The target is a putative aspartyl/asparaginyl beta-hydroxylase from Parachlamydiaceae. The site combines loops near its N-terminus with a largely hydrophobic stretch near its C-terminus.

Target sequence: MLPFKYDEQTPFYPVDNFIDMHDVQVNFPIIQEELLKNKVWLHWGSDAYDQSGHCKFLSGDWTICPLYFGNYSGDGMEISANLTAAQKDELLASLPLRFPASTALFKHFPRINFAGLSRLHPQSELAPHRHNNPHSFIFHLGLIIPEGGLCGLKVGDQVHTWTKAGEAIVFNDNLEHSAWNHSDEERVILYIDFLRPLEMFKRLMY

Starting minibinder, 79 residues: MKEEIVKKRREIAKKYIKEVSGIDGDEELTVVSFKKGGDSYSVFVPNNTVADYASVIVVDSDDKVLELTMRELLDLKFE

Folding the sequences together gives this model.
Amino acid sequence: MLPFKYDEQTPFYPVDNFIDMHDVQVNFPIIQEELLKNKVWLHWGSDAYDQSGHCKFLSGDWTICPLYFGNYSGDGMEISANLTAAQKDELLASLPLRFPASTALFKHFPRINFAGLSRLHPQSELAPHRHNNPHSFIFHLGLIIPEGGLCGLKVGDQVHTWTKAGEAIVFNDNLEHSAWNHSDEERVILYIDFLRPLEMFKRLMY
Amino acid sequence: MKEEIVKKRREIAKKYIKEVSGIDGDEELTVVSFKKGGDSYSVFVPNNTVADYASVIVVDSDDKVLELTMRELLDLKFE
Repeated sequence: MLPFKYDEQTPFYPVDNFIDMHDVQVNFPIIQEELLKNKVWLHWGSDAYDQSGHCKFLSGDWTICPLYFGNYSGDGMEISANLTAAQKDELLASLPLRFPASTALFKHFPRINFAGLSRLHPQSELAPHRHNNPHSFIFHLGLIIPEGGLCGLKVGDQVHTWTKAGEAIVFNDNLEHSAWNHSDEERVILYIDFLRPLEMFKRLMY
Repeated sequence: MKEEIVKKRREIAKKYIKEVSGIDGDEELTVVSFKKGGDSYSVFVPNNTVADYASVIVVDSDDKVLELTMRELLDLKFE
């Protein structure tokens, strides 16, 4: 009932702890269908890439397709440092047209700060790194998962190995984490930055 | 709400947590307060809460402790 057994060092949390993320997970085929039509991929924002477009902890290639921007941003994630304000506005306006079912779904969940497709290219790795994100957790949902157990994510001492689309995890990105795609195919997940239960509680009570 | 009332209720909540869980109540608690029907309530949530369905500790005007789910708390506040 009350035991506060989770601590700041817990790498993964059950998706069922978070009602909104469970609802996103069960709707993954809708998101996957819209993903298959997408042809636009950007590099991640400035925190992941330097001014020349090289991610400091990346080996290989890593791209994103934004789907949704919420009202809250704990760590100030941006879609790309290279876009002008006009280009960002055009991108944002295009999302309901390109991803109508996904954007409609995400509008029901005010705890979502950002949702995007994350593509880790063949033979690519993200070296160990961490973020300062005290208000949010990170949700990953497999959408295109190469066979063979060749794609994974390590958080602290624990590893999640991707086996198929529809698998989902929630993790604490304040802990050291790394990711890899050791296959010859792309790995695509849905990435969501969402408010922790405490932050949702504060929002509902005011 | 007056700080002295909240300080008193925080100690009540910590004592309850220790009694129910057997764990010393040194963890930080977030407090949110509200009023309803002339009564005041202080709601305490451990800062390390990691589930949407975790219980909250409510201390009412009589310093009585209620252990509620988030759904039950919303019903109390908004009914």

Every structure and every effect on binding described here comes from prediction, with nothing measured. Each round changes the template, the best binder so far.

Q: What happens when aspartate 52, in a binder loop, is changed to tryptophan?

A: The variant comes out far behind in the prediction. Asp52 forms a salt bridge with the target's Arg111, hydrogen bonds with the backbone of its Asn17 and Ile19, and rests against its Phe18. With tryptophan, the binder cannot be placed reliably, probably because a bulky neutral ring cannot replace the carboxylate's interactions.

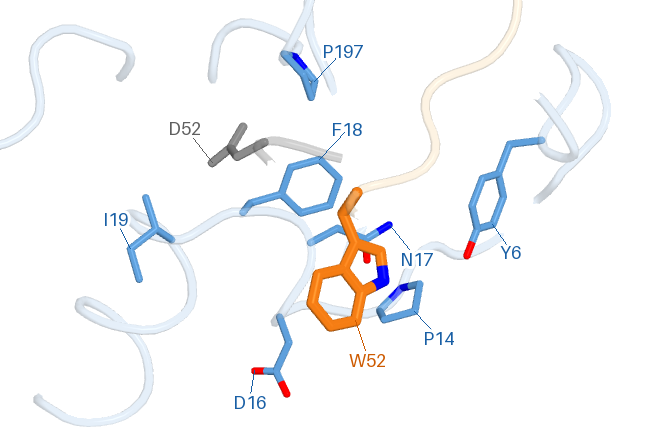
Aspartate 52 to tryptophan, laid onto the template's pose, with the old side chain gray, the new one orange and target residues including Asn17, Phe18 and Ile19 blue. Dashes in these pictures mark polar contacts in a single prediction; some don't hold up in repeat predictions, and the text doesn't count them.

Q: What about aspartate 52 to isoleucine, with glutamate 67 to aspartate in the fourth strand?

A: The pair is computed to be strongly unfavorable, leaving no dependable binding arrangement. Isoleucine cannot form the salt bridge to target Arg111, while aspartate shortens a side chain that touched target Leu2. The first loss is the likelier cause, though this round does not separate them.

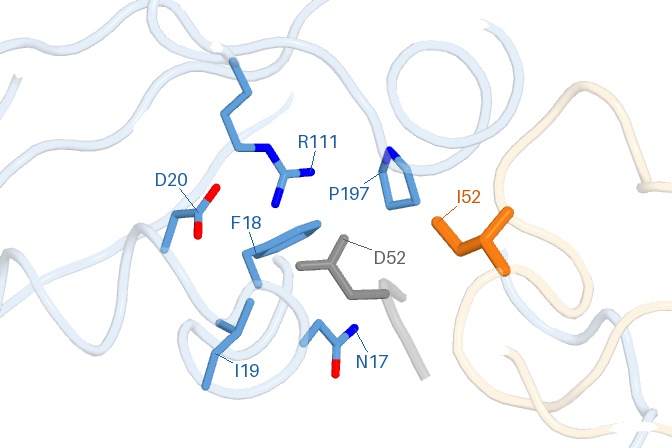
Aspartate 52 to isoleucine, laid onto the template's pose near target Asn17, Ile19 and Arg111.

Q: How does alanine 51 to serine, in the loop beside Asp52, fare?

A: The modelled interface improves, and Ser51 joins the template. Both side chains lie against target Asn17. A small hydroxyl may suit that polar neighbor, but no new hydrogen bond appears to explain the gain.

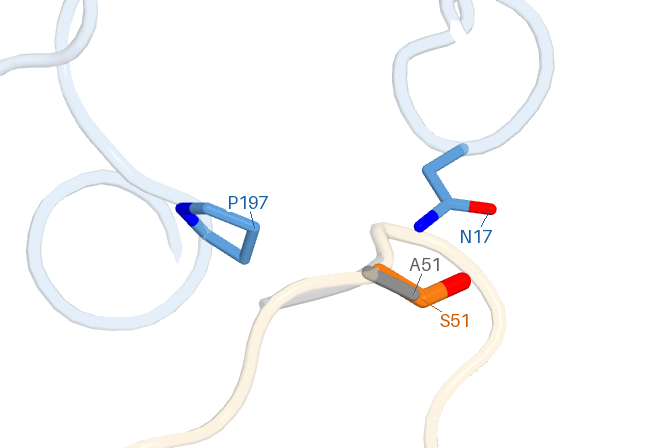
Alanine 51 to serine, with target Asn17 and Pro197.

Q: What follows from asparagine 48 to isoleucine in that loop, plus valine 56 to isoleucine in the third strand?

A: This design falls behind in the prediction. Asn48 hydrogen bonds to the backbone of target Tyr6, whereas Ile48 simply touches target Glu8. Position 56 meets target Phe201 either way, so the missing bond is a plausible, unproven cause.

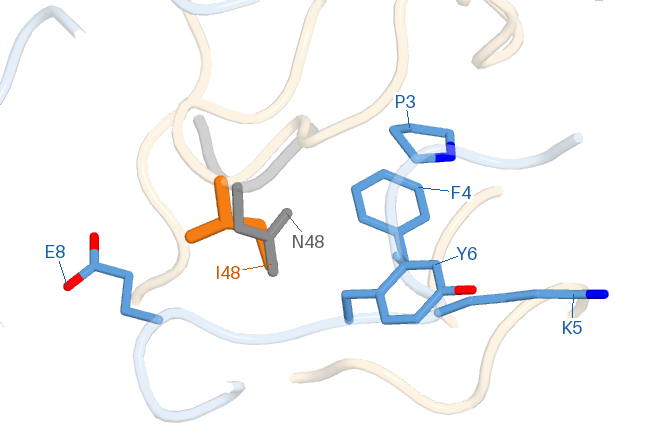
Asparagine 48 to isoleucine, near target Phe4, Tyr6 and Glu8.

Q: Suppose aspartate 52 goes to lysine, and isoleucine 57, in the third strand, to aspartate?

A: The modelled interface deteriorates sharply, and the binder's placement becomes uncertain. Lysine would bring a positive charge toward target Arg111, and aspartate a negative one where Ile57 met target Leu2. Either could be damaging.

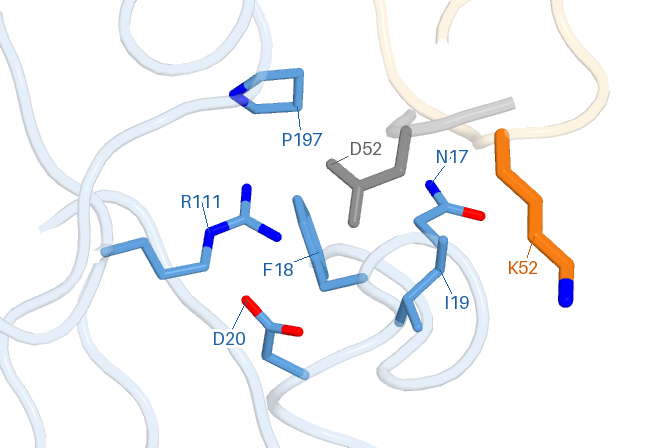
Aspartate 52 to lysine, laid onto the template's pose near target Asn17, Asp20 and Arg111.

Q: What does the loop change valine 50 to glutamate do?

A: It is computed to be unfavorable. Val50 nestles among the target's Tyr6, Tyr13 and Phe137. Glutamate keeps both tyrosines and the backbone hydrogen bond to target Asn17, but loses Phe137, and packing elsewhere against target Leu198, Phe201 and Leu204 thins. This aromatic patch probably prefers a nonpolar partner.

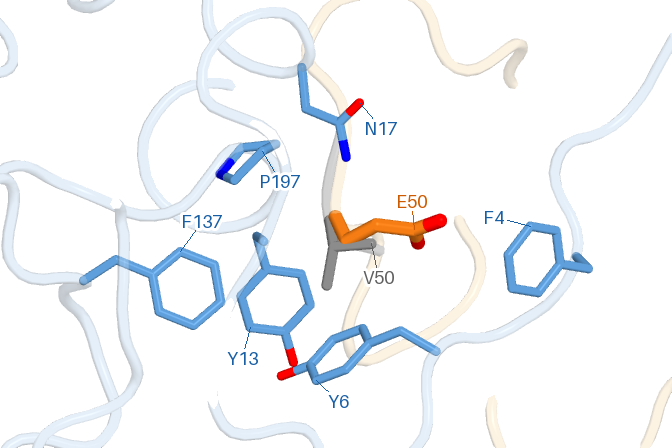
Valine 50 to glutamate, among target Tyr6, Tyr13, Asn17 and Phe137.

Q: In the second helix, what comes of methionine 70 to glutamate with lysine 77 to tryptophan?

A: The variant lands far behind in the prediction, with no trustworthy placement. Met70 had covered target Phe201 and Leu204, while Lys77 touched target Met205 and hydrogen bonded to its backbone. Charge against a hydrophobic surface, the lost bond, or both may be responsible.

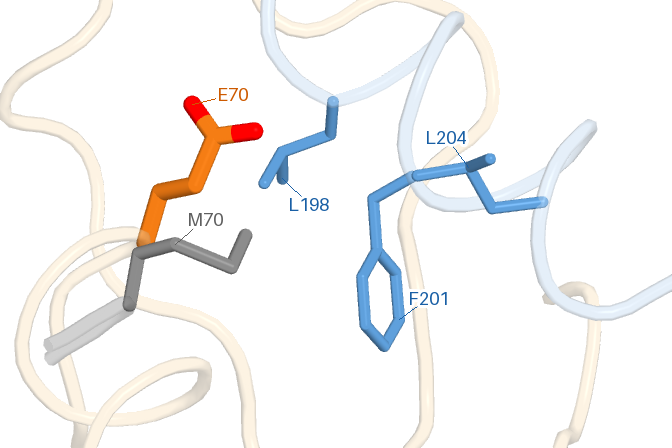
Methionine 70 to glutamate, with target Leu198, Phe201 and Leu204.

Q: How does glutamate 67 to arginine compare?

A: It comes out about level in the prediction, so the template keeps Glu67. Its contact moves from target Leu2 to Met1, and binder Ala54 leaves target Pro3. Neither side chain makes a salt bridge, which may be why reversing the charge matters little.

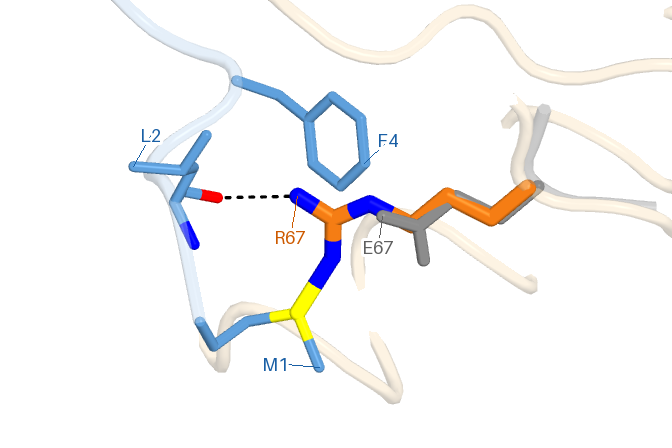
Glutamate 67 to arginine, beside target Met1, Leu2 and Phe4.

Q: And leucine 73 to phenylalanine, in the second helix?

A: The change is computed to be roughly neutral, and Leu73 stays. Both residues lie against target Phe201 and Met205, with some contacts reshuffled elsewhere. This surface appears to accept either hydrophobic shape.

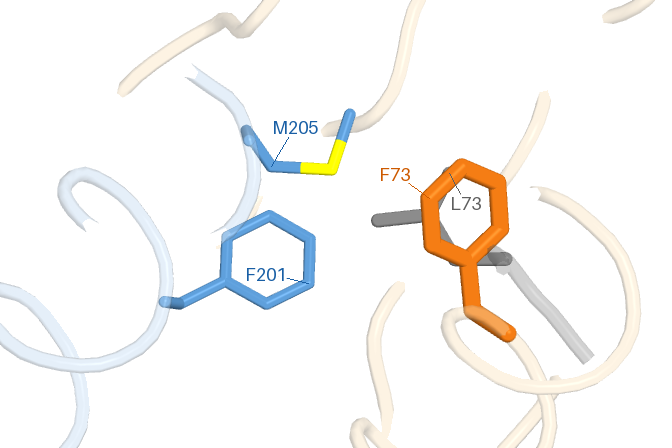
Leucine 73 to phenylalanine, with target Phe201 and Met205.

Q: What results from two loop changes, isoleucine 23 to aspartate and tyrosine 53 to valine?

A: The modelled interface deteriorates. Position 23 has no consistent target contact before or after. Tyr53 leans on target Asn17 and Ile19, which the shorter valine only grazes. Reduced coverage may explain the result, though other contacts move and Asp23 could contribute.

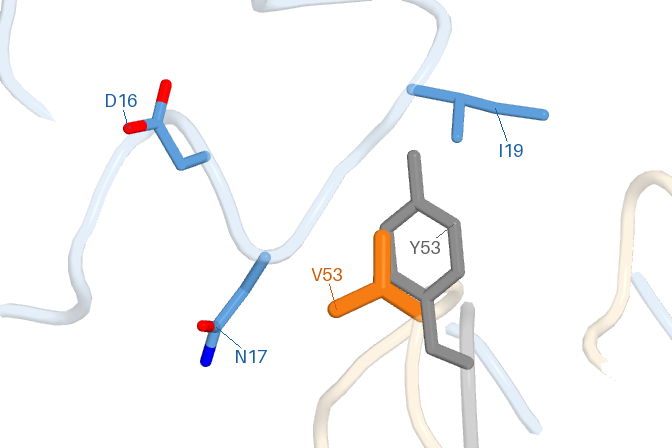
Tyrosine 53 to valine, near target Asp16, Asn17 and Ile19.

Q: What if valine 50 goes to asparagine and serine 51 to glycine?

A: Together they are computed to be highly unfavorable, and no reliable complex emerges. Asparagine puts a polar group where valine met the target's aromatic patch. Glycine removes the side chain touching target Asn17 and may loosen the loop.

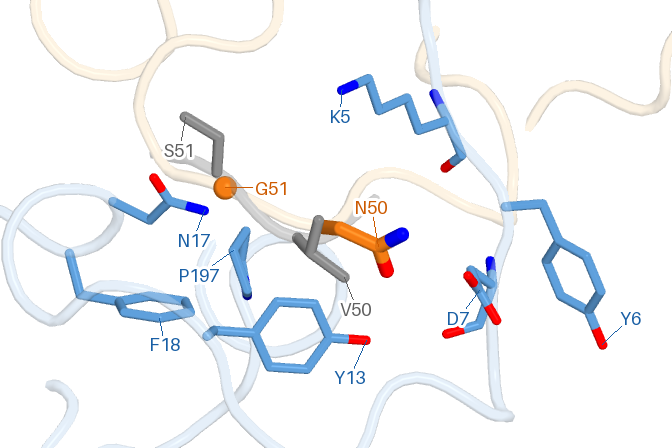
Valine 50 to asparagine and serine 51 to glycine, near target Tyr6, Tyr13 and Asn17.

Q: How do isoleucine 23 to tyrosine and serine 51 to histidine fare together?

A: They come out behind in the prediction. Tyr23 reaches target Lys5, and His51 touches target Phe4 as well as Asn17. However, binder Val32 and Val43 lose target Phe201, and Ala54 loses target Pro3. The larger residues may gain local contact at the expense of overall fit.

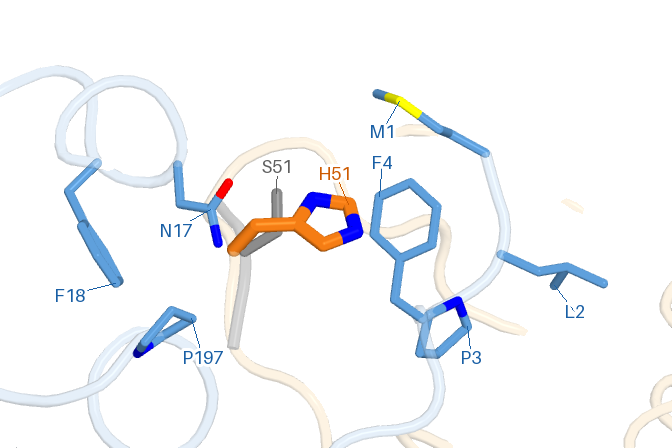
Serine 51 to histidine, with target Phe4, Asn17 and Phe18.

Q: What about isoleucine 17 to tryptophan in the first helix, with tyrosine 53 to glutamate?

A: The combination is computed to be unfavorable. The binder's Ile17 touches target Leu2, but tryptophan finds no steady partner, and Glu53 only brushes target Asn17 and Ile19. Binder Asp52 also sits near the like charge of target Asp20. Lost packing at either changed position could account for the decline.

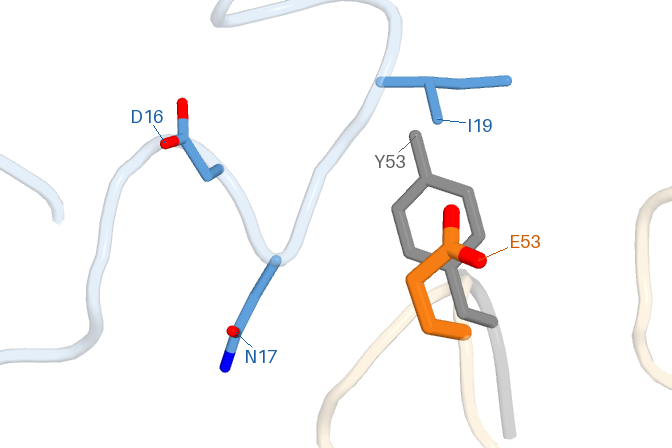
Tyrosine 53 to glutamate, beside target Asp16, Asn17 and Ile19.

Q: What is the effect of threonine 30 to phenylalanine in the first strand, with aspartate 52 to serine?

A: The modelled interface deteriorates greatly, leaving the binding mode unresolved. Serine is small and polar but lacks the charge to pair with target Arg111. Phenylalanine may also crowd target Leu198 and Lys202, where Thr30 rested.

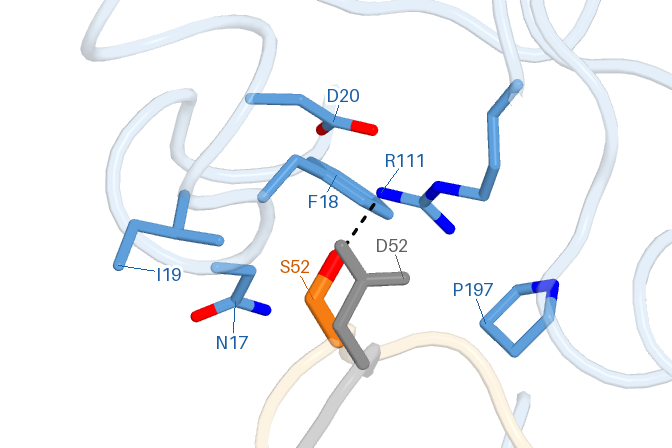
Aspartate 52 to serine, with target Asn17, Ile19 and Arg111.

Q: Within one loop, what do serine 51 to valine and serine 55 to methionine do?

A: They put the design far behind in the prediction. Val51 adds contact with target Tyr6, but neighboring Val50 loses its backbone hydrogen bond to target Asn17. Met55 touches target Pro3, giving up serine's bond to the backbone of target Met1. The added bulk seems to disturb the loop's hydrogen bonding.

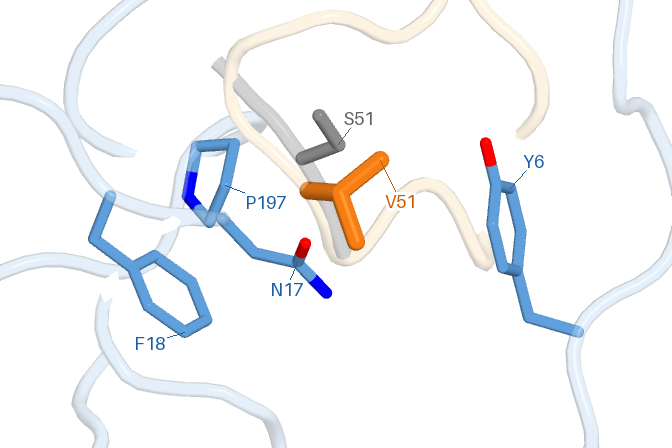
Serine 51 to valine, near target Tyr6, Asn17 and Phe18.

Q: What happens with valine 43 to serine in the second strand and alanine 54 to serine in the loop?

A: The pair comes out ahead in the prediction, and both enter the template. Position 43 still meets target Phe201 and position 54 target Pro3, while binder Thr30 now reaches Phe201 too. A smaller residue at 43 may let the sheet settle around that ring, but neither change is tested alone.

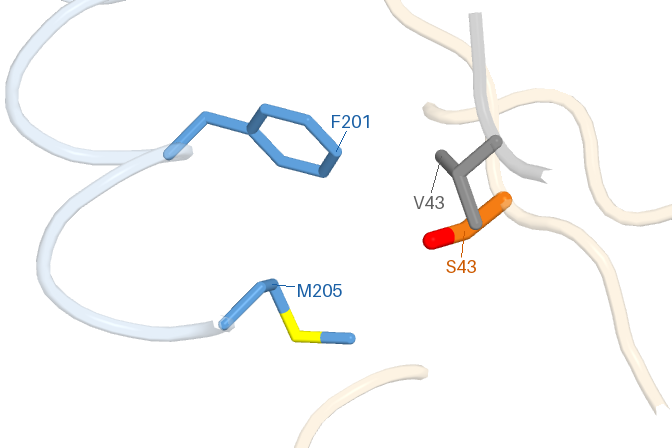
Valine 43 to serine, with target Phe201 and Met205.

Q: How about lysine 35 to glutamate and valine 45 to alanine, in the first and second strands?

A: These are computed to be favorable, and both are kept. Position 35 has no steady target contact either way, and Ala45 retains target Phe201. The binder shifts, bringing its Ile17, Ile23 and Val32 against target Phe4, Tyr6 and Lys202, respectively. Some contacts go, including Val50's with target Tyr6 and Lys77's hydrogen bond to target Met205. Trimming position 45 might permit this reseating, though the charge reversal could also matter.

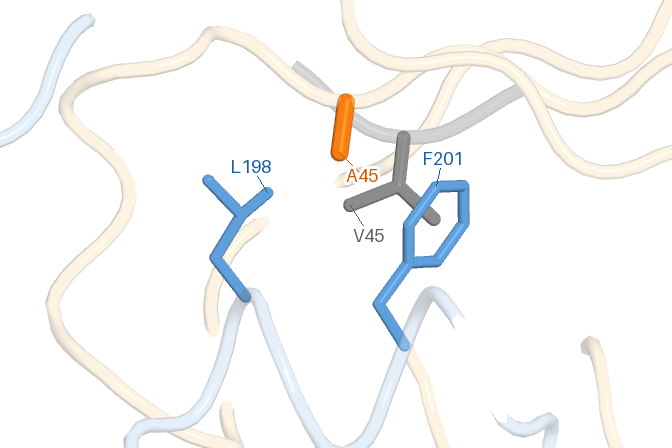
Valine 45 to alanine, with target Leu198 and Phe201.

Q: What does leucine 73 to glutamine do?

A: The modelled interface deteriorates severely. Leu73 lies against target Phe201 and Leu204 in this template, and with glutamine the binder has no convincing placement. Since phenylalanine is tolerated here in an earlier round, hydrophobic character probably matters more than exact shape.

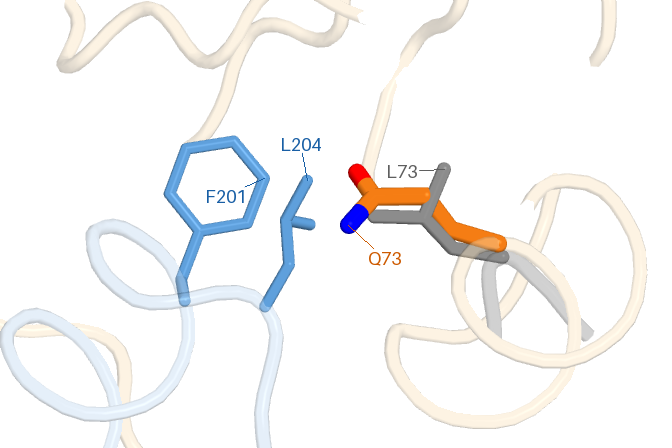
Leucine 73 to glutamine, laid onto the template's pose beside target Phe201 and Leu204.

The best design carries lysine 35 to glutamate, valine 43 to serine, valine 45 to alanine, alanine 51 to serine and alanine 54 to serine. It comes out far ahead of the start in the prediction, with a confidently modelled interface.

Final sequence: MKEEIVKKRREIAKKYIKEVSGIDGDEELTVVSFEKGGDSYSSFAPNNTVSDYSSVIVVDSDDKVLELTMRELLDLKFE

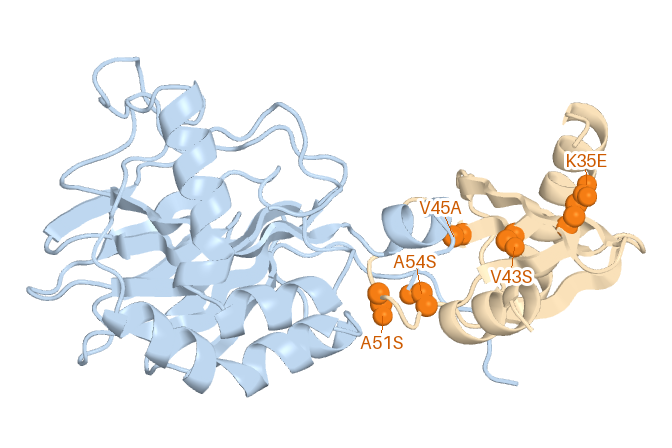
The final complex, with the target pale blue, the binder pale orange and side chains that differ from the start as orange spheres.

The predictions favor a binder that holds this target in two places. One is a loop along the target's Asn17 to Ile19. It calls for aspartate at 52 to pair with target Arg111, nonpolar valine at 50 against target Tyr13 and Phe137, and a small serine at 51. Paired changes suggest, less firmly, keeping Asn48, Tyr53 and Ser55.

The other is the hydrophobic surface around target Phe201 and Leu204. Here the predictions favor leucine or phenylalanine at binder position 73 and probably methionine at 70. Small side chains at 43 and 45 appear to suit Phe201, although each arrives with a companion change.

They argue against replacing Asp52, putting charged or polar residues at 50 or 73, and crowding the loop with larger side chains, even when those make new contacts.